Q: What is the target, and where does the binder sit?

A: It is the sulfur carrier protein CysO from Pirellulaceae. The binder, a nanobody, covers several strands, a short helix and the C-terminal tail. All structures and changes in binding here are computed, not measured.

Q: Here is the target: MNVIIPTSLRQHTGGLGIVDVQGLCVDEALLSLVESHPALKPQLLDASGDILSHVNVFVNDTNARDMDAGATPLAESDEILLVPAIAGG

And the starting nanobody, numbered sequentially rather than by an antibody scheme: QVQLVESGGGLVQAGGSLRLSCAASGSLSSRDLVGWYRQAPGKQRELVAAIIGDEPIGYADSVKGRFTISRDNAKNTVYLQMNSLKPGDTAVYYCNLEPLSASDLGDYWGQGTQVTVSS

Modelled complex:
């Protein structure tokens, strides 16, 4: 399935706006993504490998936190949108 | 191509309120990421609030509790309601839209609207 990369993160994908990933759930898809593009890891995941609390991950049109969060199941036709946290810290 | 027009800026006394509008030239989709940014003289542009579809997804700590982002799909417009304004909120406010679509991976900026908060 595809992950859509917002412009704010494209410096970490070499300018790519779409990255193809593998995974049966959101956590696996994000691990596939950061393995291909390691510079994304500190933007998306904490030291334990969990999704940062201010990173929004949408599966199609639904925020994963309104489903099973990182365990949200994925189909091959799904699209993932990454919307990074507002720097507020 | 999407065009954005900001409006609603102006001069206001501290403690006052303004509502900024960002009108889009086409229909807004549930996947459009819209952000309000601001840039004060001598500072870098900063993201203030963001919304995707009808879901606000974050506010800068400096505006949290005072600013509210919202969207009116019938008018293809995103609003920033700014309450309890402080002189430190003085900046040019910009609207940015990203379609986040395989058919359009670009982003679009408005020309900006000046907000000036007097003490």
């Amino acid at each position: 399935m595809n992950v859509i990369i917002p412009t704010s993160l494209r410096q970490h994908t070499g300018g790519l706006g779409i990255v193809d990933v593998q995974g049966l759930c959101v956590d696996e898809a994000l691990l596939s993504l950061v393995e291909s593009h390691p510079a994304l890891k500190p933007q998306l995941l904490d030291a334990s490998g969990d999704i940062l609390s201010h990173v929004n991950v949408f599966v199609n049109d639904t925020n994963a936190r309104d489903m099973d969060a990182g365990a949200t199941p994925l189909a091959e036709s799904d699209e993932i949108l990454l919307v990074p946290a507002i720097a507020g810290g | 191509q999407v065009q954005l027009v900001e409006s609603g800026g102006g001069l206001v006394q501290a403690g006052g309120s303004l509502r900024l509008s960002c009108a889009a030239s086409g229909s807004l989709s549930s996947r459009d990421l819209v952000g309000w940014y601001r840039q004060a003289p001598g500072k870098q542009r900063e993201l203030v609030a963001a919304i995707i579809g009808d879901e606000p997804i974050g506010y800068a700590d400096s505006v949290k509790g005072r600013f509210t982002i919202s969207r009116d799909n019938a008018k293809n417009t995103v609003y920033l309601q700014m309450n309890s304004l402080k002189p430190g909120d003085t900046a040019v406010y910009y609207c940015n839209l990203e379609p986040l679509s395989a058919s359009d991976l670009g982003d679009y900026w408005g020309q900006g609207t000046q907000v000036t908060v007097s003490s």

Does arginine 31 to lysine in CDR1, with leucine 105 to isoleucine in CDR3, improve binding?

A: No, the prediction is a regression. Lys31 keeps the salt bridge to target Glu79 but loses arginine's packing on Leu81. Ile105 keeps leucine's contacts with target Arg10, Gly17 and Ile18. The lost packing may matter, but neither mutation is tested alone.

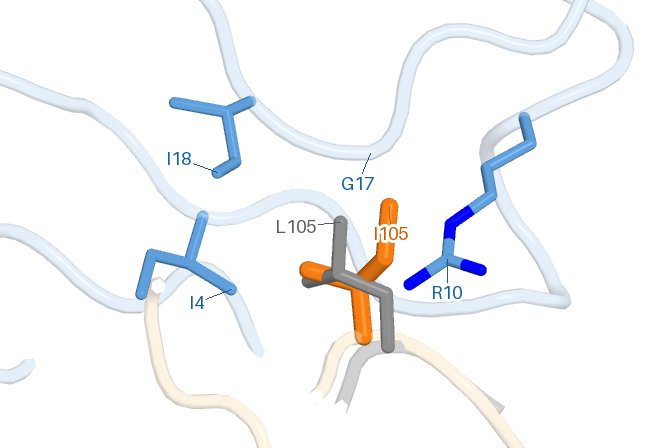
Leucine 105 to isoleucine near target Arg10, Gly17 and Ile18, with the old side chain gray, the new orange and the target blue. Dashes in these pictures mark polar contacts in a single prediction; the text counts only contacts that most of the models share.

Q: Does isoleucine 57 to threonine in CDR2, with glutamate 98 to leucine in CDR3, weaken or strengthen binding?

A: It greatly weakens predicted binding. Ile57 rests on target Asn56 and Val83, while Glu98 hydrogen-bonds to the side chain and backbone of target Thr7. The mutant cannot be placed reliably, so its contacts are unknown.

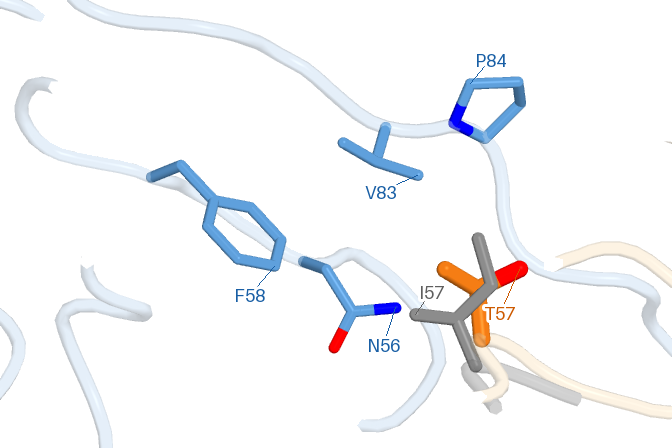
Isoleucine 57 to threonine, with target Asn56, Phe58, Val83 and Pro84.

Q: Is glutamate 98 to methionine worth pursuing?

A: No, it is predicted to bind worse. Methionine only grazes target Pro6 and Thr7, and both hydrogen bonds vanish. Its sulfur is probably a poor substitute for a carboxylate as an acceptor.

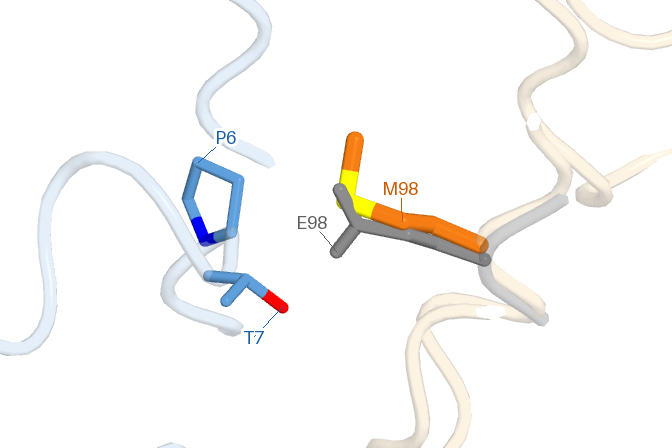
Glutamate 98 to methionine, with target Pro6 and Thr7.

Q: Is the interaction likely to be reinforced by glutamate 98 to aspartate?

A: No, it is likely undermined. Aspartate keeps both hydrogen bonds to target Thr7 but, being one carbon shorter, no longer packs against it. Reach seems to matter alongside charge.

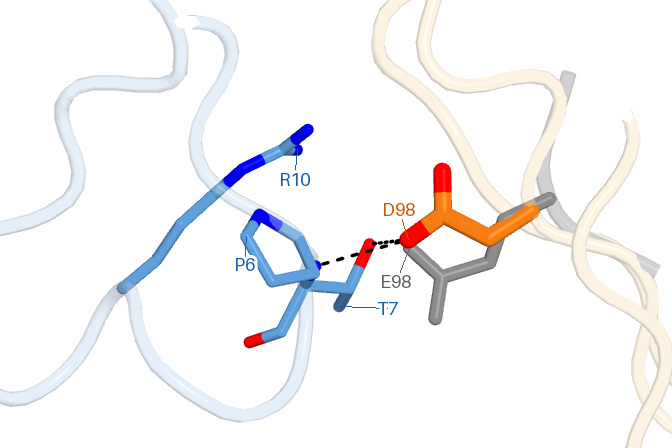
Glutamate 98 to aspartate, with target Pro6, Thr7 and Arg10.

Q: Does aspartate 107 to glycine, in CDR3, represent an improvement?

A: No, predicted binding is neither better nor worse. Asp107 leans on target Thr7 and glycine makes no lasting contact, so that packing appears dispensable.

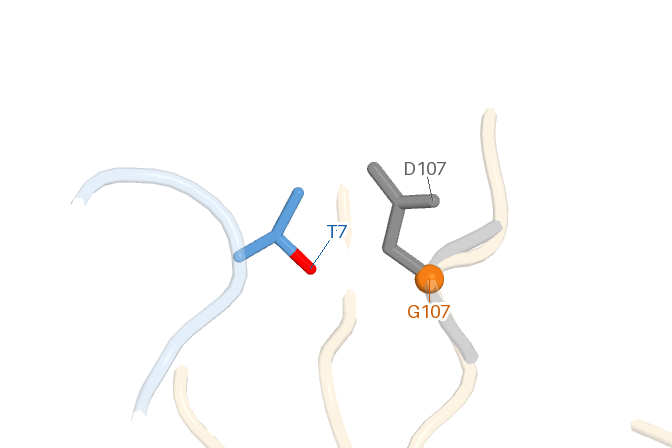
Aspartate 107 to glycine, with target Thr7.

Q: What does glutamate 55 to threonine in CDR2, with glutamate 98 to aspartate, do to binding?

A: It weakens it in the prediction. Thr55 gives up a hydrogen bond to target Asn63 and a salt bridge to Arg65, though it also removes a like charge near Asp66. Asp98 again loses packing on target Thr7. That mutation is unfavorable alone, so the effect of Thr55 is unclear.

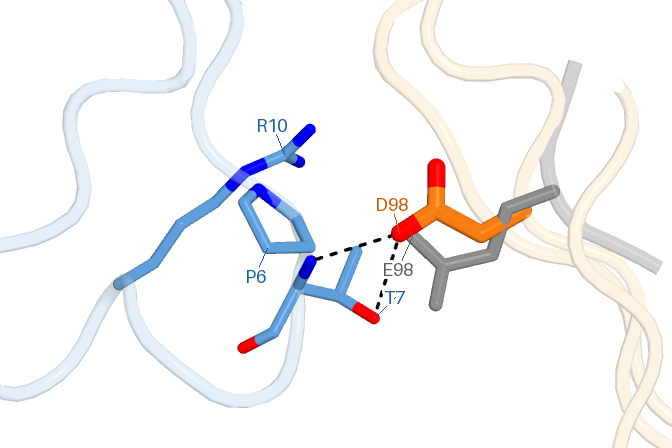
Glutamate 98 to aspartate, with target Pro6, Thr7 and Arg10.

Q: Is isoleucine 52 to leucine, in CDR2, worth pursuing?

A: Not for binding, which is predicted to stay about the same. Leucine keeps the contact with target Phe58 and adds Leu81, but rearranging the same atoms may bury little extra surface. The starting sequence remains the best design so far.

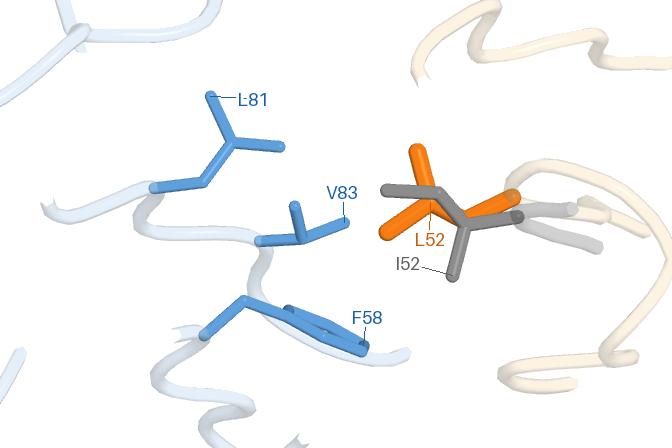
Isoleucine 52 to leucine, with target Phe58, Leu81 and Val83.

Q: Is isoleucine 57 to methionine likely to reinforce the interaction?

A: Yes, it is likely reinforced. Methionine retains the packing on target Asn56 and Val83 and reaches Phe58, while its backbone hydrogen-bonds to that of Ile86. The flexible chain, with no branch near the backbone, may let the two main chains approach. This becomes the best design so far, and Met57 is carried forward.

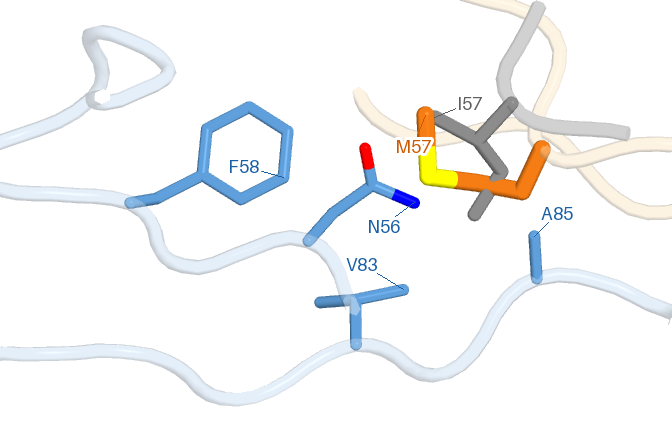
Isoleucine 57 to methionine, with target Asn56, Phe58, Val83 and Ala85.

Q: Does aspartate 107 to methionine improve on that?

A: No, computed binding is essentially level. Methionine packs on target Thr7, which aspartate only brushes in this design. As with glycine, the side chain here seems to count for little.

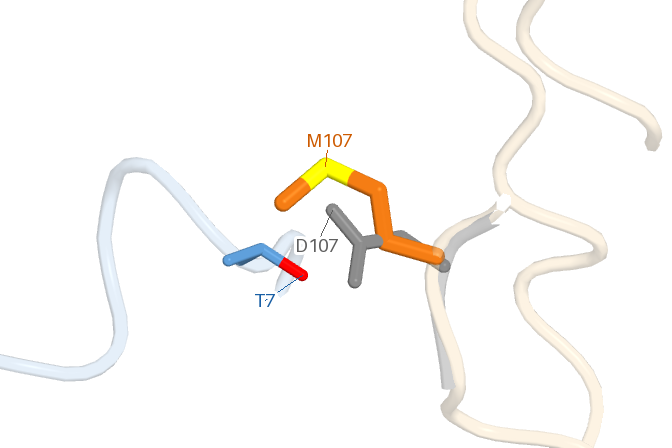
Aspartate 107 to methionine, with target Thr7.

Q: Does leucine 105 to arginine weaken or strengthen binding?

A: It is predicted to weaken it. Arginine keeps the backbone hydrogen bond to target Arg10 and the packing on Gly17 and Ile18, but loses Ile4, which Leu105 now touches. A charged group probably suits this nonpolar patch poorly. A new contact between binder Asp61 and target Gly89 does not make up for it.

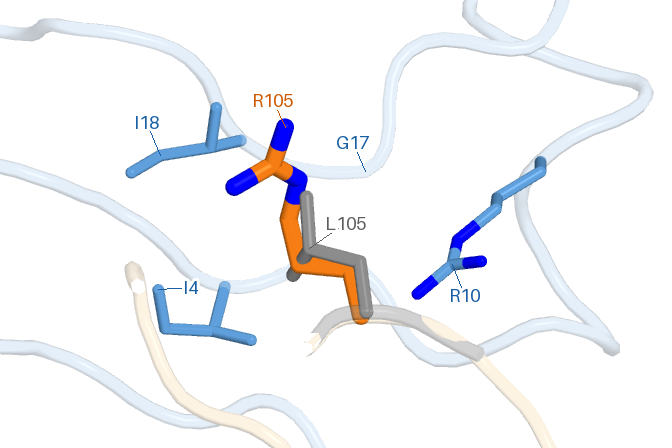
Leucine 105 to arginine, with target Ile4, Arg10, Gly17 and Ile18.

Q: Is methionine 57 to tyrosine worth pursuing?

A: No, it is expected to bind far worse. Tyrosine hydrogen-bonds to target Asn56 and the backbone of Val83 and Ala85, and packs on these and Pro84. However, the Phe58 contact and the backbone bond to Ile86 disappear. The rigid ring may hold the main chains apart, despite all its new contacts.

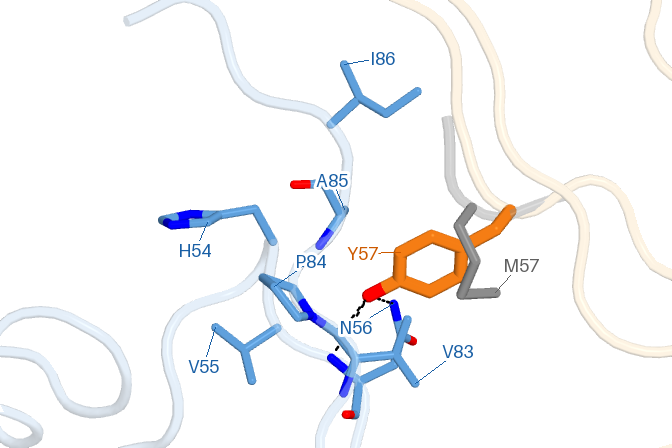
Methionine 57 to tyrosine, with target Asn56, Val83, Pro84, Ala85 and Ile86.

Q: Is the interaction likely to be reinforced by leucine 33 to tyrosine in CDR1, with alanine 102 to proline in CDR3?

A: Yes, that is the prediction. Tyr33 keeps leucine's packing on target Val83 and adds a hydrogen bond to the backbone of Pro84. Pro102 settles against target Ile4, Ile18 and Glu79, which alanine only skims, and may stiffen the loop. Binder Ile52 also gains contact with target Val83. The credit cannot be divided, and both mutations join the best design so far.

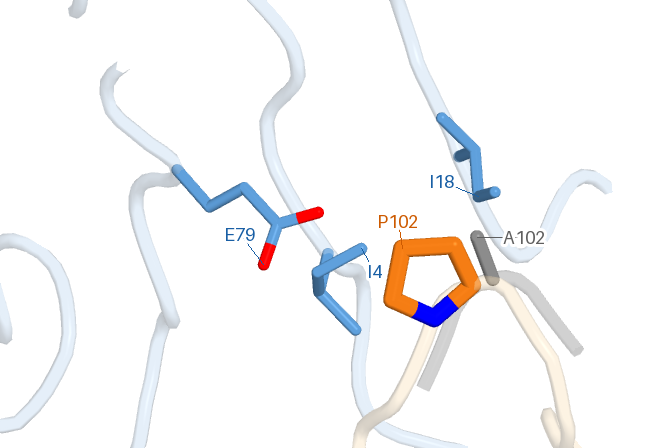
Alanine 102 to proline, with target Ile4, Ile18 and Glu79.

Q: In this background, is glutamate 98 to aspartate an improvement?

A: No, it is again a predicted regression. The hydrogen bonds to target Thr7 survive and the packing goes, so the preference for the longer acid seems to persist.

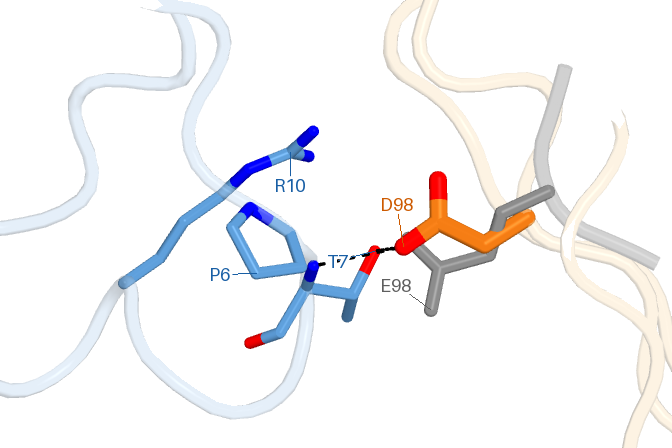
Glutamate 98 to aspartate, with target Pro6, Thr7 and Arg10.

Q: Does tyrosine 59 to leucine, in CDR2, weaken or strengthen binding?

A: Neither; predicted binding holds steady. Both side chains only graze target Ile86, which suggests the ring contributes little.

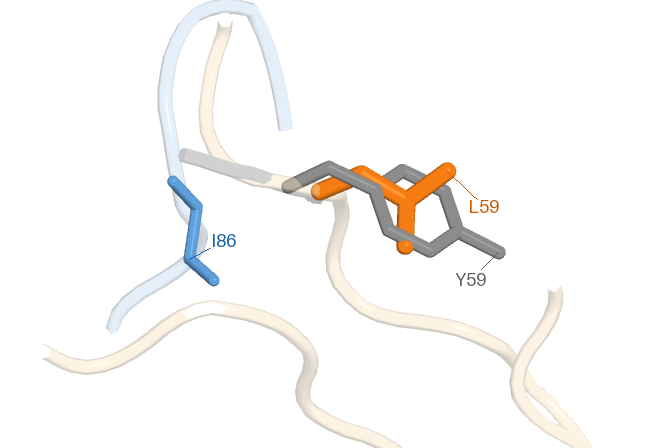
Tyrosine 59 to leucine, with target Ile86.

Q: Is alanine 50 to glycine, also in CDR2, worth pursuing?

A: No, it is predicted to bind worse. Either residue makes only faint contact with target Ile86, so the contacts do not explain this. Glycine might loosen the binder's strand.

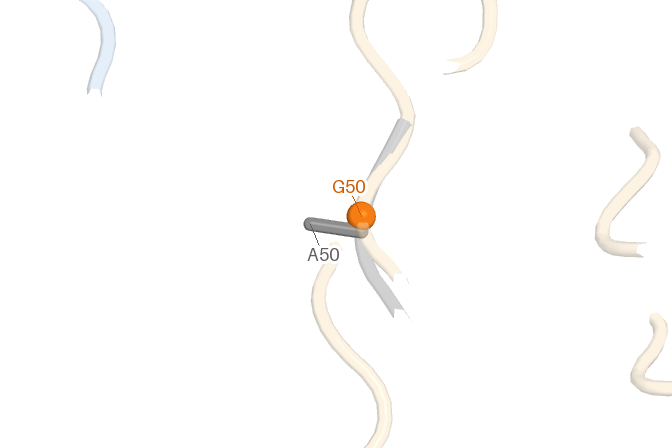
Alanine 50 to glycine, with no target residue close enough to be drawn.

Q: Is tyrosine 33 to methionine likely to reinforce the interaction?

A: No, it is likely to undermine it severely. Methionine still packs on target Val83 but has no hydroxyl for the Pro84 backbone. Elsewhere, binder Arg31 leaves target Leu81, binder Ile52 leaves target Val83, and binder Met57 loses its backbone bond to target Ile86. Tyr33 appears to help seat its neighbors.

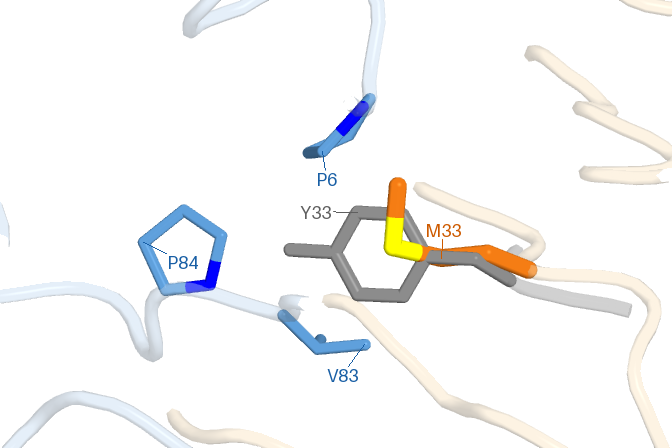
Tyrosine 33 to methionine, with target Pro6, Val83 and Pro84.

Q: Does isoleucine 52 to phenylalanine represent an improvement?

A: Yes, a predicted improvement. The ring spans target Phe58, Leu81 and Val83, where isoleucine misses Leu81, and probably covers this hydrophobic patch more fully than leucine does. Binder Lys64, in the framework, gains a hydrogen bond to the backbone of target Gly88. Meanwhile binder Glu55 loses its bond to target Asn63 and moves away from Asp66, and binder Met57 leaves target Asn56. Phe52 is kept in the best design so far.

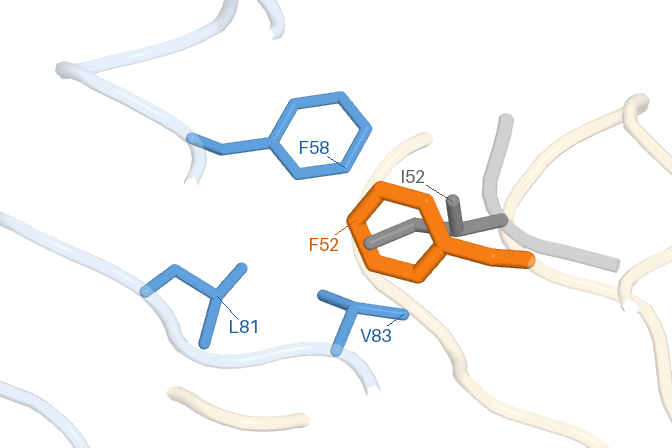
Isoleucine 52 to phenylalanine, with target Phe58, Leu81 and Val83.

Q: Does proline 102 to glutamine, with leucine 105 to proline, weaken or strengthen binding?

A: It weakens predicted binding. Gln102 keeps proline's contact with target Ile4, touches Asn2 and Ile18, and hydrogen-bonds to Asn2 and Glu79. Pro105 retains the backbone bond to target Arg10 but gives up Ile4, Gly17 and Ile18, and binder Leu100 loses target Leu81. The lost packing may outweigh the polar gains, though neither mutation is isolated.

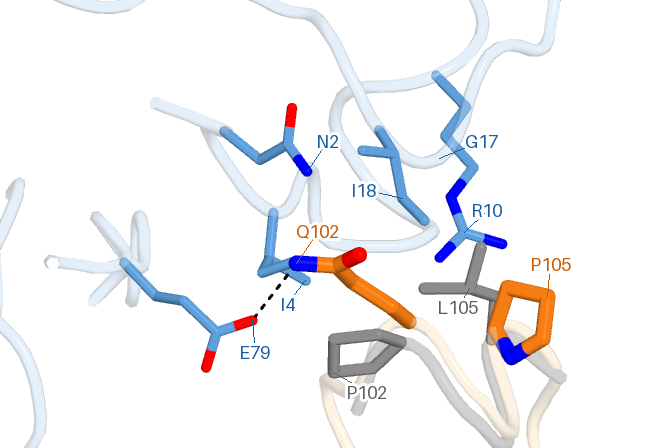
Proline 102 to glutamine and leucine 105 to proline, with target Asn2, Ile4, Arg10, Gly17, Ile18 and Glu79.

Q: Is alanine 50 to tryptophan, with phenylalanine 52 to methionine, worth pursuing?

A: No, it is expected to bind far worse. Met52 touches the same target residues as phenylalanine, while Trp50 extends alanine's contact with target Ile86 to Val83, Pro84 and Ala85. Yet binder Tyr33 loses its bond to target Pro84, and binder Met57 loses both target Ala85 and the backbone bond to Ile86. Crowding by tryptophan is plausible, but Met52 may contribute.

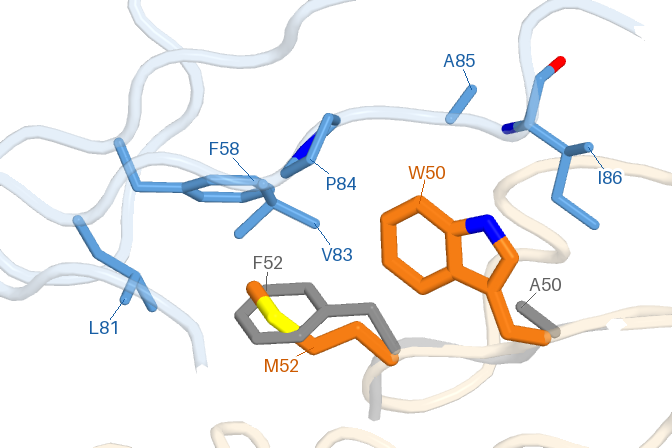
Alanine 50 to tryptophan and phenylalanine 52 to methionine, with target Phe58, Leu81, Val83, Pro84, Ala85 and Ile86.

Q: Which design comes out best overall?

A: The one that adds Tyr33, Phe52, Met57 and Pro102 to the starting nanobody. It is predicted to bind far better than the start, with a confidently modelled interface.

Its sequence is: QVQLVESGGGLVQAGGSLRLSCAASGSLSSRDYVGWYRQAPGKQRELVAAIFGDEPMGYADSVKGRFTISRDNAKNTVYLQMNSLKPGDTAVYYCNLEPLSPSDLGDYWGQGTQVTVSS

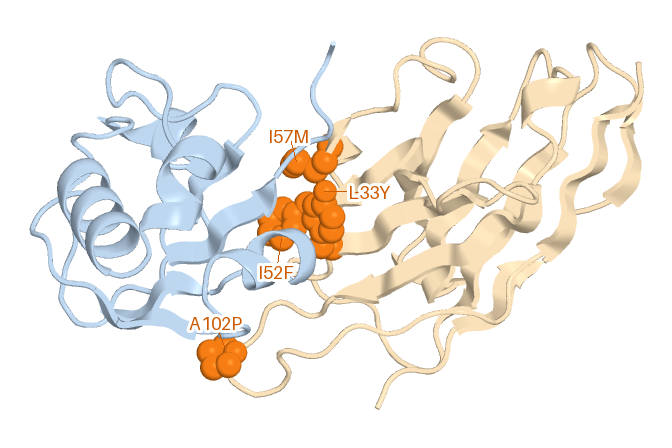
The whole final complex, with the target pale blue, the binder pale orange and side chains that differ from the start as orange spheres.

Q: What does this target want from a binder?

A: The predictions favor hydrophobic cover for target Phe58, Leu81 and Val83, with hydrogen bonds to the adjoining backbone. On the binder, that means an aromatic ring at 52, tyrosine at 33 to reach target Pro84, and flexible methionine at 57, whose backbone pairs with target Ile86. Alanine suits 50, beside that same residue.

In CDR3 they favor glutamate at 98, long enough to both bond with and pack on target Thr7, and nonpolar Leu100, Pro102 and Leu105 around target Ile4. Binder Arg31 supplies a salt bridge to target Glu79. Of these, Leu100 is never varied, and Arg31 and Pro102 change only in pairs. Binder positions 59 and 107 tolerate the replacements tried.

They disfavor shortening Glu98 or removing its carboxylate, arginine at 105, methionine at 33, tyrosine at 57, and glycine or possibly tryptophan at 50. Above all, extra contacts seem a poor trade when they cost the hydrogen bonds to the backbone of target Pro84 and Ile86.